# Mutating a minibinder against a polyketide cyclase

The target was a polyketide cyclase from Gammaproteobacteria.

Target sequence: MSIIRSSHDFRLAVPSSMENTQDADAWLALMSDSGWRVLTDFRNWPNWIPGVRGVEQADSEPPARGTKLLVDRGHKTATCCIDRWDPPRSLQISINLTAGELAYGFLIETSPKNAEMRISLDLERSLIGMSRIAAFFFRWRLQKLGPKILANLAARTRLAEKD

Starting binder: DDDDDEDEEEELMFLIVLFFAELYESMPPSERRALEIAIEALMLRMLILLSRRNGGKYEGVVEEFVDDFVIERLDEERAADDDDD

Computed backbone of the complex, before any changes:
Amino acid sequence: MSIIRSSHDFRLAVPSSMENTQDADAWLALMSDSGWRVLTDFRNWPNWIPGVRGVEQADSEPPARGTKLLVDRGHKTATCCIDRWDPPRSLQISINLTAGELAYGFLIETSPKNAEMRISLDLERSLIGMSRIAAFFFRWRLQKLGPKILANLAARTRLAEKD
Amino acid sequence: DDDDDEDEEEELMFLIVLFFAELYESMPPSERRALEIAIEALMLRMLILLSRRNGGKYEGVVEEFVDDFVIERLDEERAADDDDD
């Protein structure tokens, strides 16, 4: 079994008019709260995560470590598990796929000192029956997937500014 | 000896993949889409050939690759339909 990793981040800067003011802290709180809400609104994932057509939580309990999600991929359904749940900053999930697992590790951080919010995504893909060509290809796809997910998340997070 | 030949052939296939990936990176971003699709099709074909030569050893990886390819095409169709609305 081989493991492929890819790391990505996206940064949202505090508007220059607010920099070094109390408004910057409020803006960062608004953005981080929005980012967490977008990230954890699982039923809305099909609108911004590539390859997801639908998501259902397996139980009616509040999300937590160990929560199971059923992910519709169009032609197949996959089981997803929350591996880390640390609101409002950290979510890790893993999805069982045919050839192994894919883990998404999200981290939301704010820095008033740097006047920014940072969203990190660590992708980890395990593969059973690995060849060097397969490893290269799936790494190449993760390198494309990560920035797309973060750009979509950032765009939806910014919608809070219109509220 | 047959193992050595398989390793050498797999290495040559890997070098071919690296060549096309370098070509991809040399292109303007606006022109990369068609090459990306071609690279993915090439990789799929290579994985199928390797799986057949190794008695289906990589069949699970091939299936997952096909699944990813199908999902990407469906995503593109969905995005196009949304733009029409």

All structures and binding effects described here were predicted by computation, and none was measured.

## 1. D to E at position 67

Judged against the starting baseline, D to E at binder position 67 conferred essentially no change in predicted binding. The longer acid kept the hydrogen bond to target H75 but lost the salt bridge to target K76. A new contact between binder V61 and target A99 may have helped compensate. The baseline stayed.

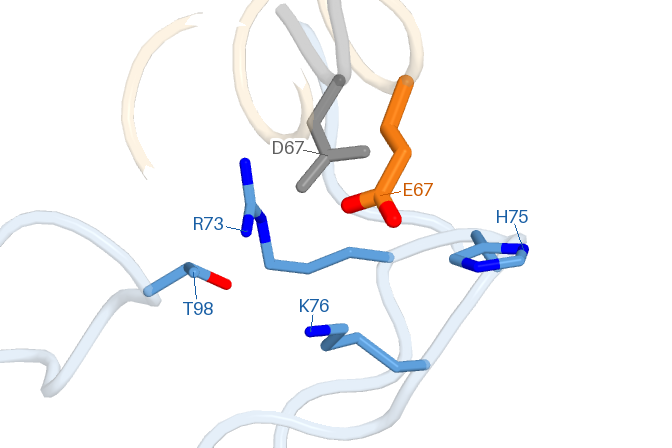
D to E at position 67, with the old side chain gray, the new one orange, and target R73, H75, K76 and T98 blue. Each close-up shows one of several predicted models, with close polar atoms joined by dashes; a bond that most other predictions lack is treated as absent in the text.

## 2. E to D at position 36

The variant with E to D at position 36 seemed, as modelled, to bind less strongly than the baseline. Binder E36 had rested against target W140 and formed a salt bridge with K144. Aspartate's shorter reach may have mattered in this background, but the variant could not be placed reliably enough to tell. It was dropped.

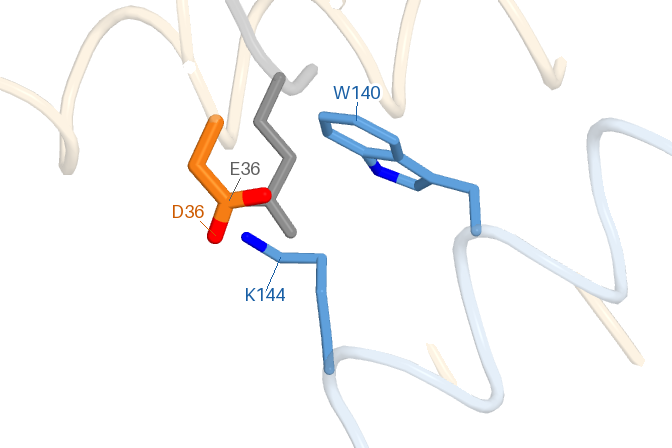
E to D at position 36, with target W140 and K144.

## 3. E to V at position 40, E to N at position 63

With E to V at position 40 and E to N at position 63, predicted binding worsened. Binder E40 had paired with target R141 and K144, and binder E63 with target K76. Neither replacement could form a salt bridge, but no dependable structure emerged and neither mutation was tested alone. Both were discarded.

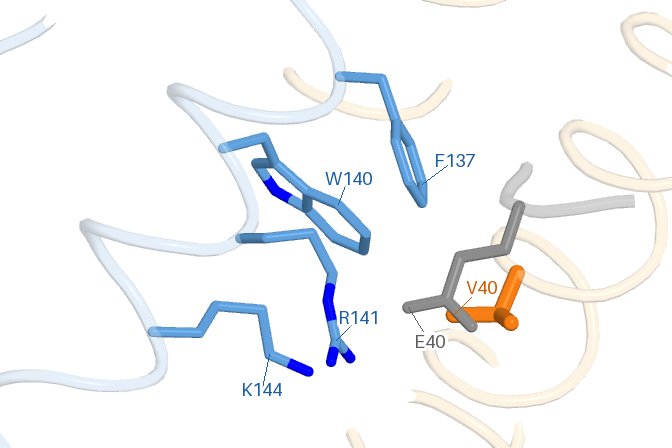
E to V at position 40, with target F137, W140, R141 and K144.

## 4. F to W at position 65

Swapped into the baseline, F to W at position 65 boosted predicted binding. In the binder's third helix, phenylalanine had touched only target F137, whereas tryptophan also reached F138 and R141. The larger ring probably covered this aromatic patch better. Binder F14, V17 and M46 also gained contact with target F137, although some first-helix contacts with target I133 and F136 disappeared. This became the baseline.

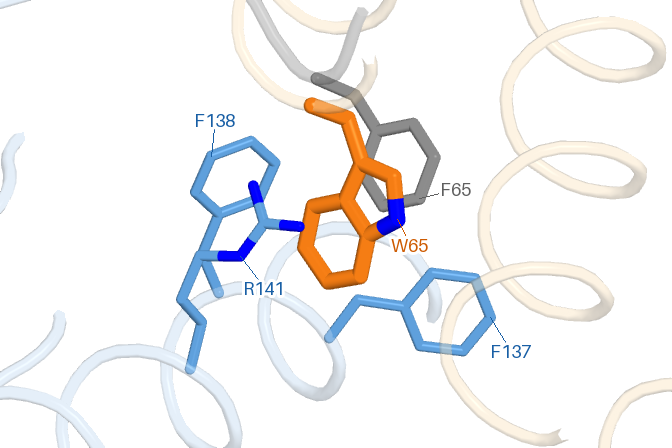
F to W at position 65, with target F137, F138 and R141.

## 5. L to M at position 50, V to I at position 70

Compared with the baseline, L to M at position 50 plus V to I at position 70 conferred improved predicted binding. Binder M50 lay against target I133 just as leucine had, and position 70 had no lasting target contact before or after. The contacts did not explain the gain. Both mutations were kept.

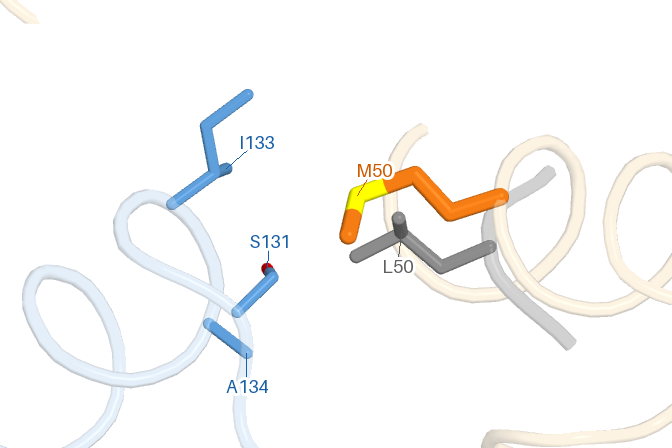
L to M at position 50, with target S131, I133 and A134.

## 6. K to R at position 57, Y to L at position 58

The variant with K to R at position 57 and Y to L at position 58 was predicted to bind far less strongly than the baseline. Binder K57 and Y58 had leaned on a target loop, at G129 and M130 respectively. A flat ring may suit that loop better than leucine, but the bulkier arginine could also have interfered. The variant had no trustworthy placement and was dropped.

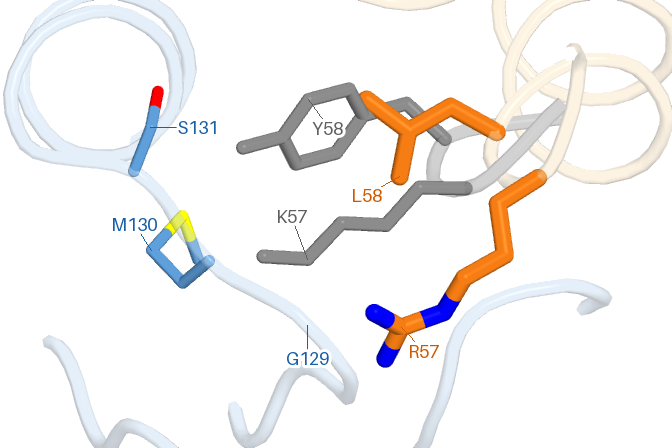
Y to L at position 58 and K to R at position 57, laid onto the earlier design's pose, with target G129, M130 and S131.

## 7. Mutations at positions 21, 67, 71 and 72

With A to M at position 21, D to E at position 67, I to E at position 71 and E to D at position 72, computed binding improved. Binder A21 had only grazed target W140, while methionine reached both F136 and W140. Binder E71 traded isoleucine's contacts with target G51 and R73 for a salt bridge to R53 and hydrogen bonds to H75, plausibly a better match for this basic surface.

Binder E67 kept the salt bridge to target K76 and moved its hydrogen bond from H75 to T98. Binder position 72 had no stable partner either way. All four mutations were carried forward, with their separate contributions unknown.

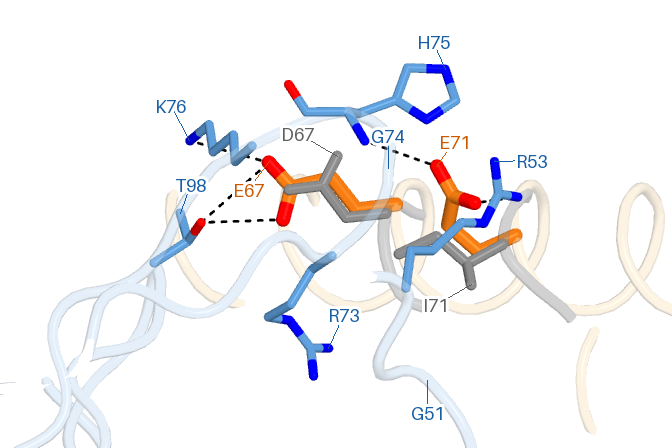
I to E at position 71 and D to E at position 67, with target G51, R53, R73, G74, H75, K76 and T98.

## 8. V to I at position 17, E to D at position 36

Introduced together, V to I at position 17 and E to D at position 36 boosted predicted binding. With its extra carbon, binder I17 settled against target F137, which valine had only brushed. Binder D36 kept the salt bridge to target K144. Since D36 alone had fared worse in variant 2, I17 was the likelier contributor, though the background had changed too. Both joined the baseline.

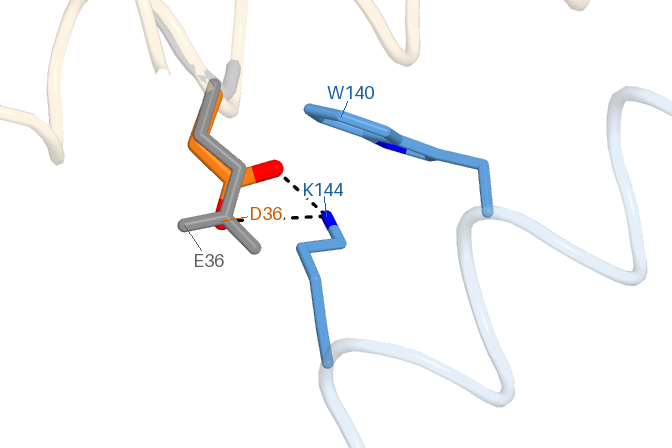
E to D at position 36, with target W140 and K144.

## 9. E to A at position 64

Judged against the baseline, E to A at position 64 conferred diminished predicted binding. Binder E64 had lain along target L97, T98 and A99, with a hydrogen bond to the A99 backbone and a salt bridge to R125. Alanine made only glancing contacts, and binder E71 also lost its salt bridge to target R53. Apparently nothing in this background made up for those losses. The baseline stayed.

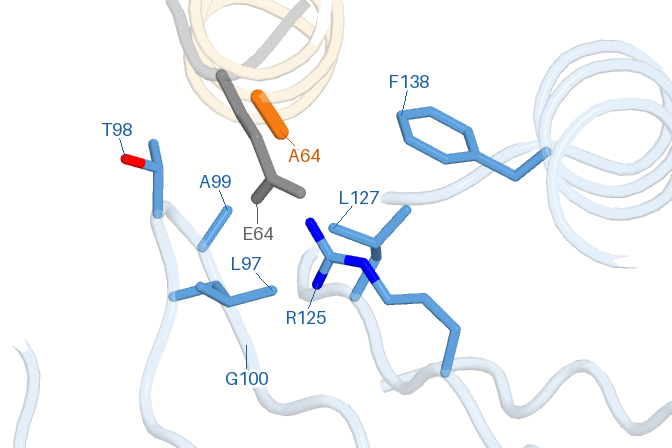
E to A at position 64, with target L97, T98, A99, G100, R125, L127 and F138.

## 10. Mutations at positions 14, 25 and 67

The variant with F to M at position 14, E to R at position 25 and E to I at position 67 appeared in the prediction to bind much less strongly. Binder F14 had nestled against target F136 and F137, while binder E25 had scarcely reached target W140. Binder E67 had made polar bonds to target H75, K76 and T98, which an isoleucine side chain cannot supply. Losing the ring or the acid could have been responsible, but no reliable complex was obtained. All three were discarded.

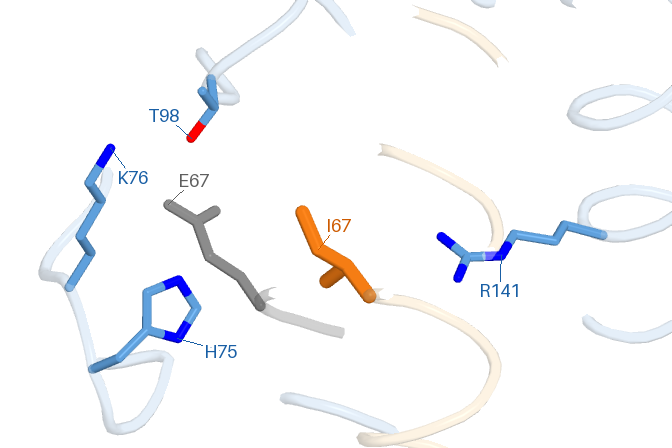
E to I at position 67, laid onto the earlier design's pose, with target H75, K76, T98 and R141.

## 11. D to E at position 36, M to G at position 43

With D to E at position 36 and M to G at position 43, predicted binding worsened sharply. Binder D36 had paired with target K144, and binder M43 had covered target F137 and W140. The new arrangement was uncertain. Earlier baselines had carried E36, so suspicion fell on glycine, which removes the side chain and tends to destabilize helices. Neither mutation was kept.

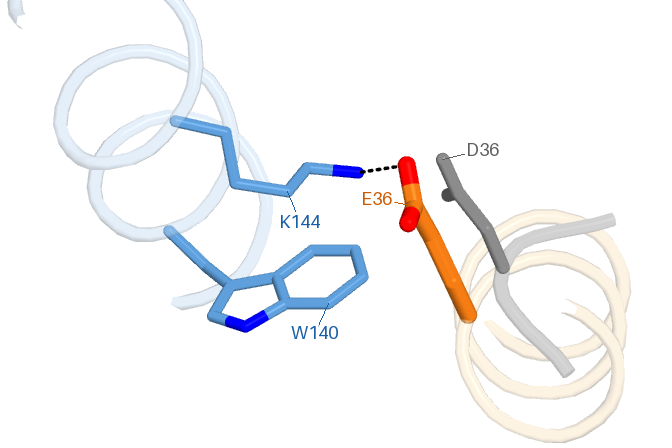
D to E at position 36, with target W140 and K144.

## 12. Mutations at positions 49, 64 and 68

Swapped into the baseline, L to M at position 49, E to A at position 64 and D to A at position 68 boosted modelled binding. Position 49 made no persistent target contact in either form. Binder A64 now sat against target T98 and F138. Binder A68 gave up salt bridges to target R73 and R141 but hydrogen-bonded to R141 through its own backbone, while binder E71 switched from target R53 to R73.

Since A64 alone had fared worse on this same baseline, its effect probably depended on its companions, perhaps because two small side chains let the third helix sit closer. All three were kept.

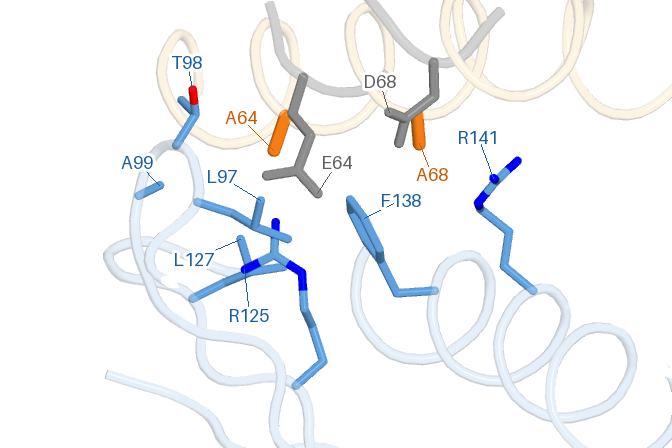
E to A at position 64 and D to A at position 68, with target L97, T98, A99, R125, L127, F138 and R141.

## 13. E to M at position 40, A to L at position 64

Relative to the baseline, E to M at position 40 with A to L at position 64 conferred greatly diminished predicted binding. Methionine removed the charge that had paired with target R141 and K144, and leucine may have crowded target T98 and F138. With no credible structure, the cause remained open. The variant was dropped.

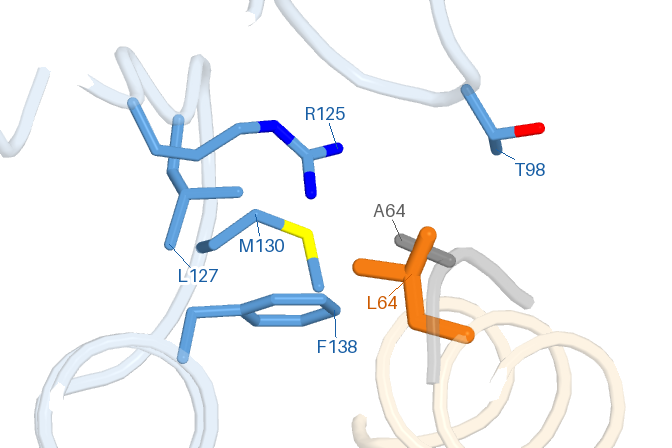
A to L at position 64, with target T98, R125, L127, M130 and F138.

## 14. Mutations at positions 21, 43, 65 and 68

The variant with M to F at position 21, M to I at position 43, W to F at position 65 and A to W at position 68 was expected to bind far less strongly. Binder F21 kept methionine's partners, but I43 lost target W140 and binder F65 lost target F138. Binder W68 still touched target R141, without the backbone hydrogen bond. Thinner coverage of the aromatic patch was a plausible cause, consistent with variant 4. None was kept.

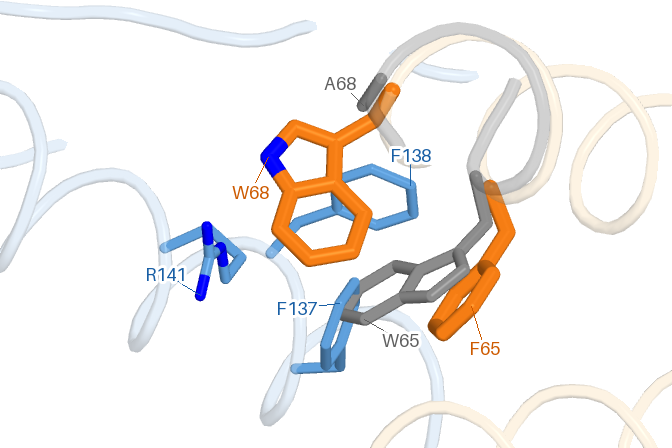
A to W at position 68 and W to F at position 65, with target F137, F138 and R141.

## 15. Mutations at positions 24, 40 and 51

With Y to S at position 24, E to R at position 40 and S to N at position 51, predicted binding held. Binder S24 lost tyrosine's contact with target W140 and only skimmed K144. Binder R40 lost the salt bridges to target R141 and K144 but lay against W140, perhaps standing in for the tyrosine. Position 51 made no sustained target contact. The baseline stayed.

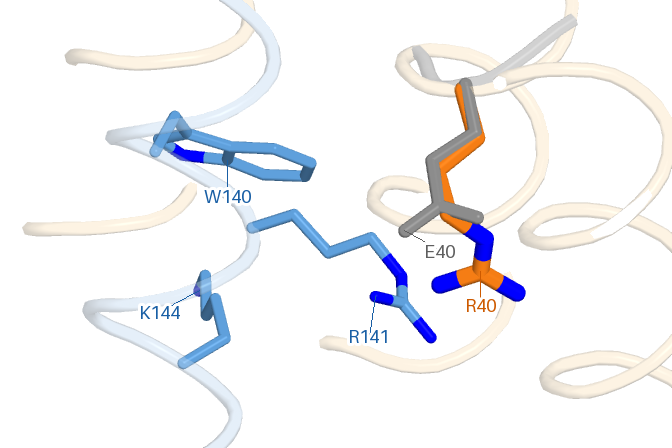
E to R at position 40, with target W140, R141 and K144.

## What this target wants from a binder

Variant 12 was the best overall, with a confidently modelled interface and far better predicted binding than the start.

Final binder: DDDDDEDEEEELMFLIILFFMELYESMPPSERRALDIAIEALMLRMLIMMSRRNGGKYEGVVEAWVEAFIEDRLDEERAADDDDD

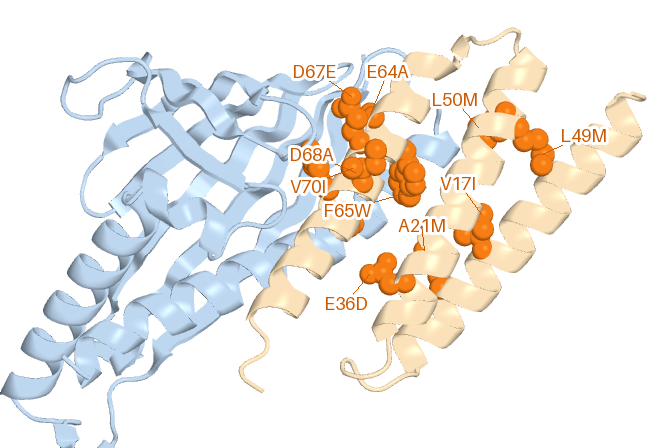
The final complex, with the target pale blue, the binder pale orange and side chains that differ from the start as orange spheres.

The predictions favored broad hydrophobic coverage of target I133, F136, F137, F138 and W140. On the binder, that meant aromatic F14 and W65, aliphatic I17, and flexible methionines at 21, 43, 46 and 50. Only W65 was isolated as a gain.

Around that patch, they favored binder acids facing target bases: D36 toward K144, E67 toward K76 and E71 toward R73. Binder E40's salt bridges were dispensable in at least one combination. Alanines at binder positions 64 and 68 were favored together with M49, although A64 alone was not.

The predictions disfavored shrinking binder W65 to phenylalanine, along with combinations that replaced M43, removed the ring at 14 or 58, put a hydrophobic residue at 40 or 67, or placed a bulky one at 64 or 68. Those combinations are warnings about sets of mutations, since their members were not tested separately.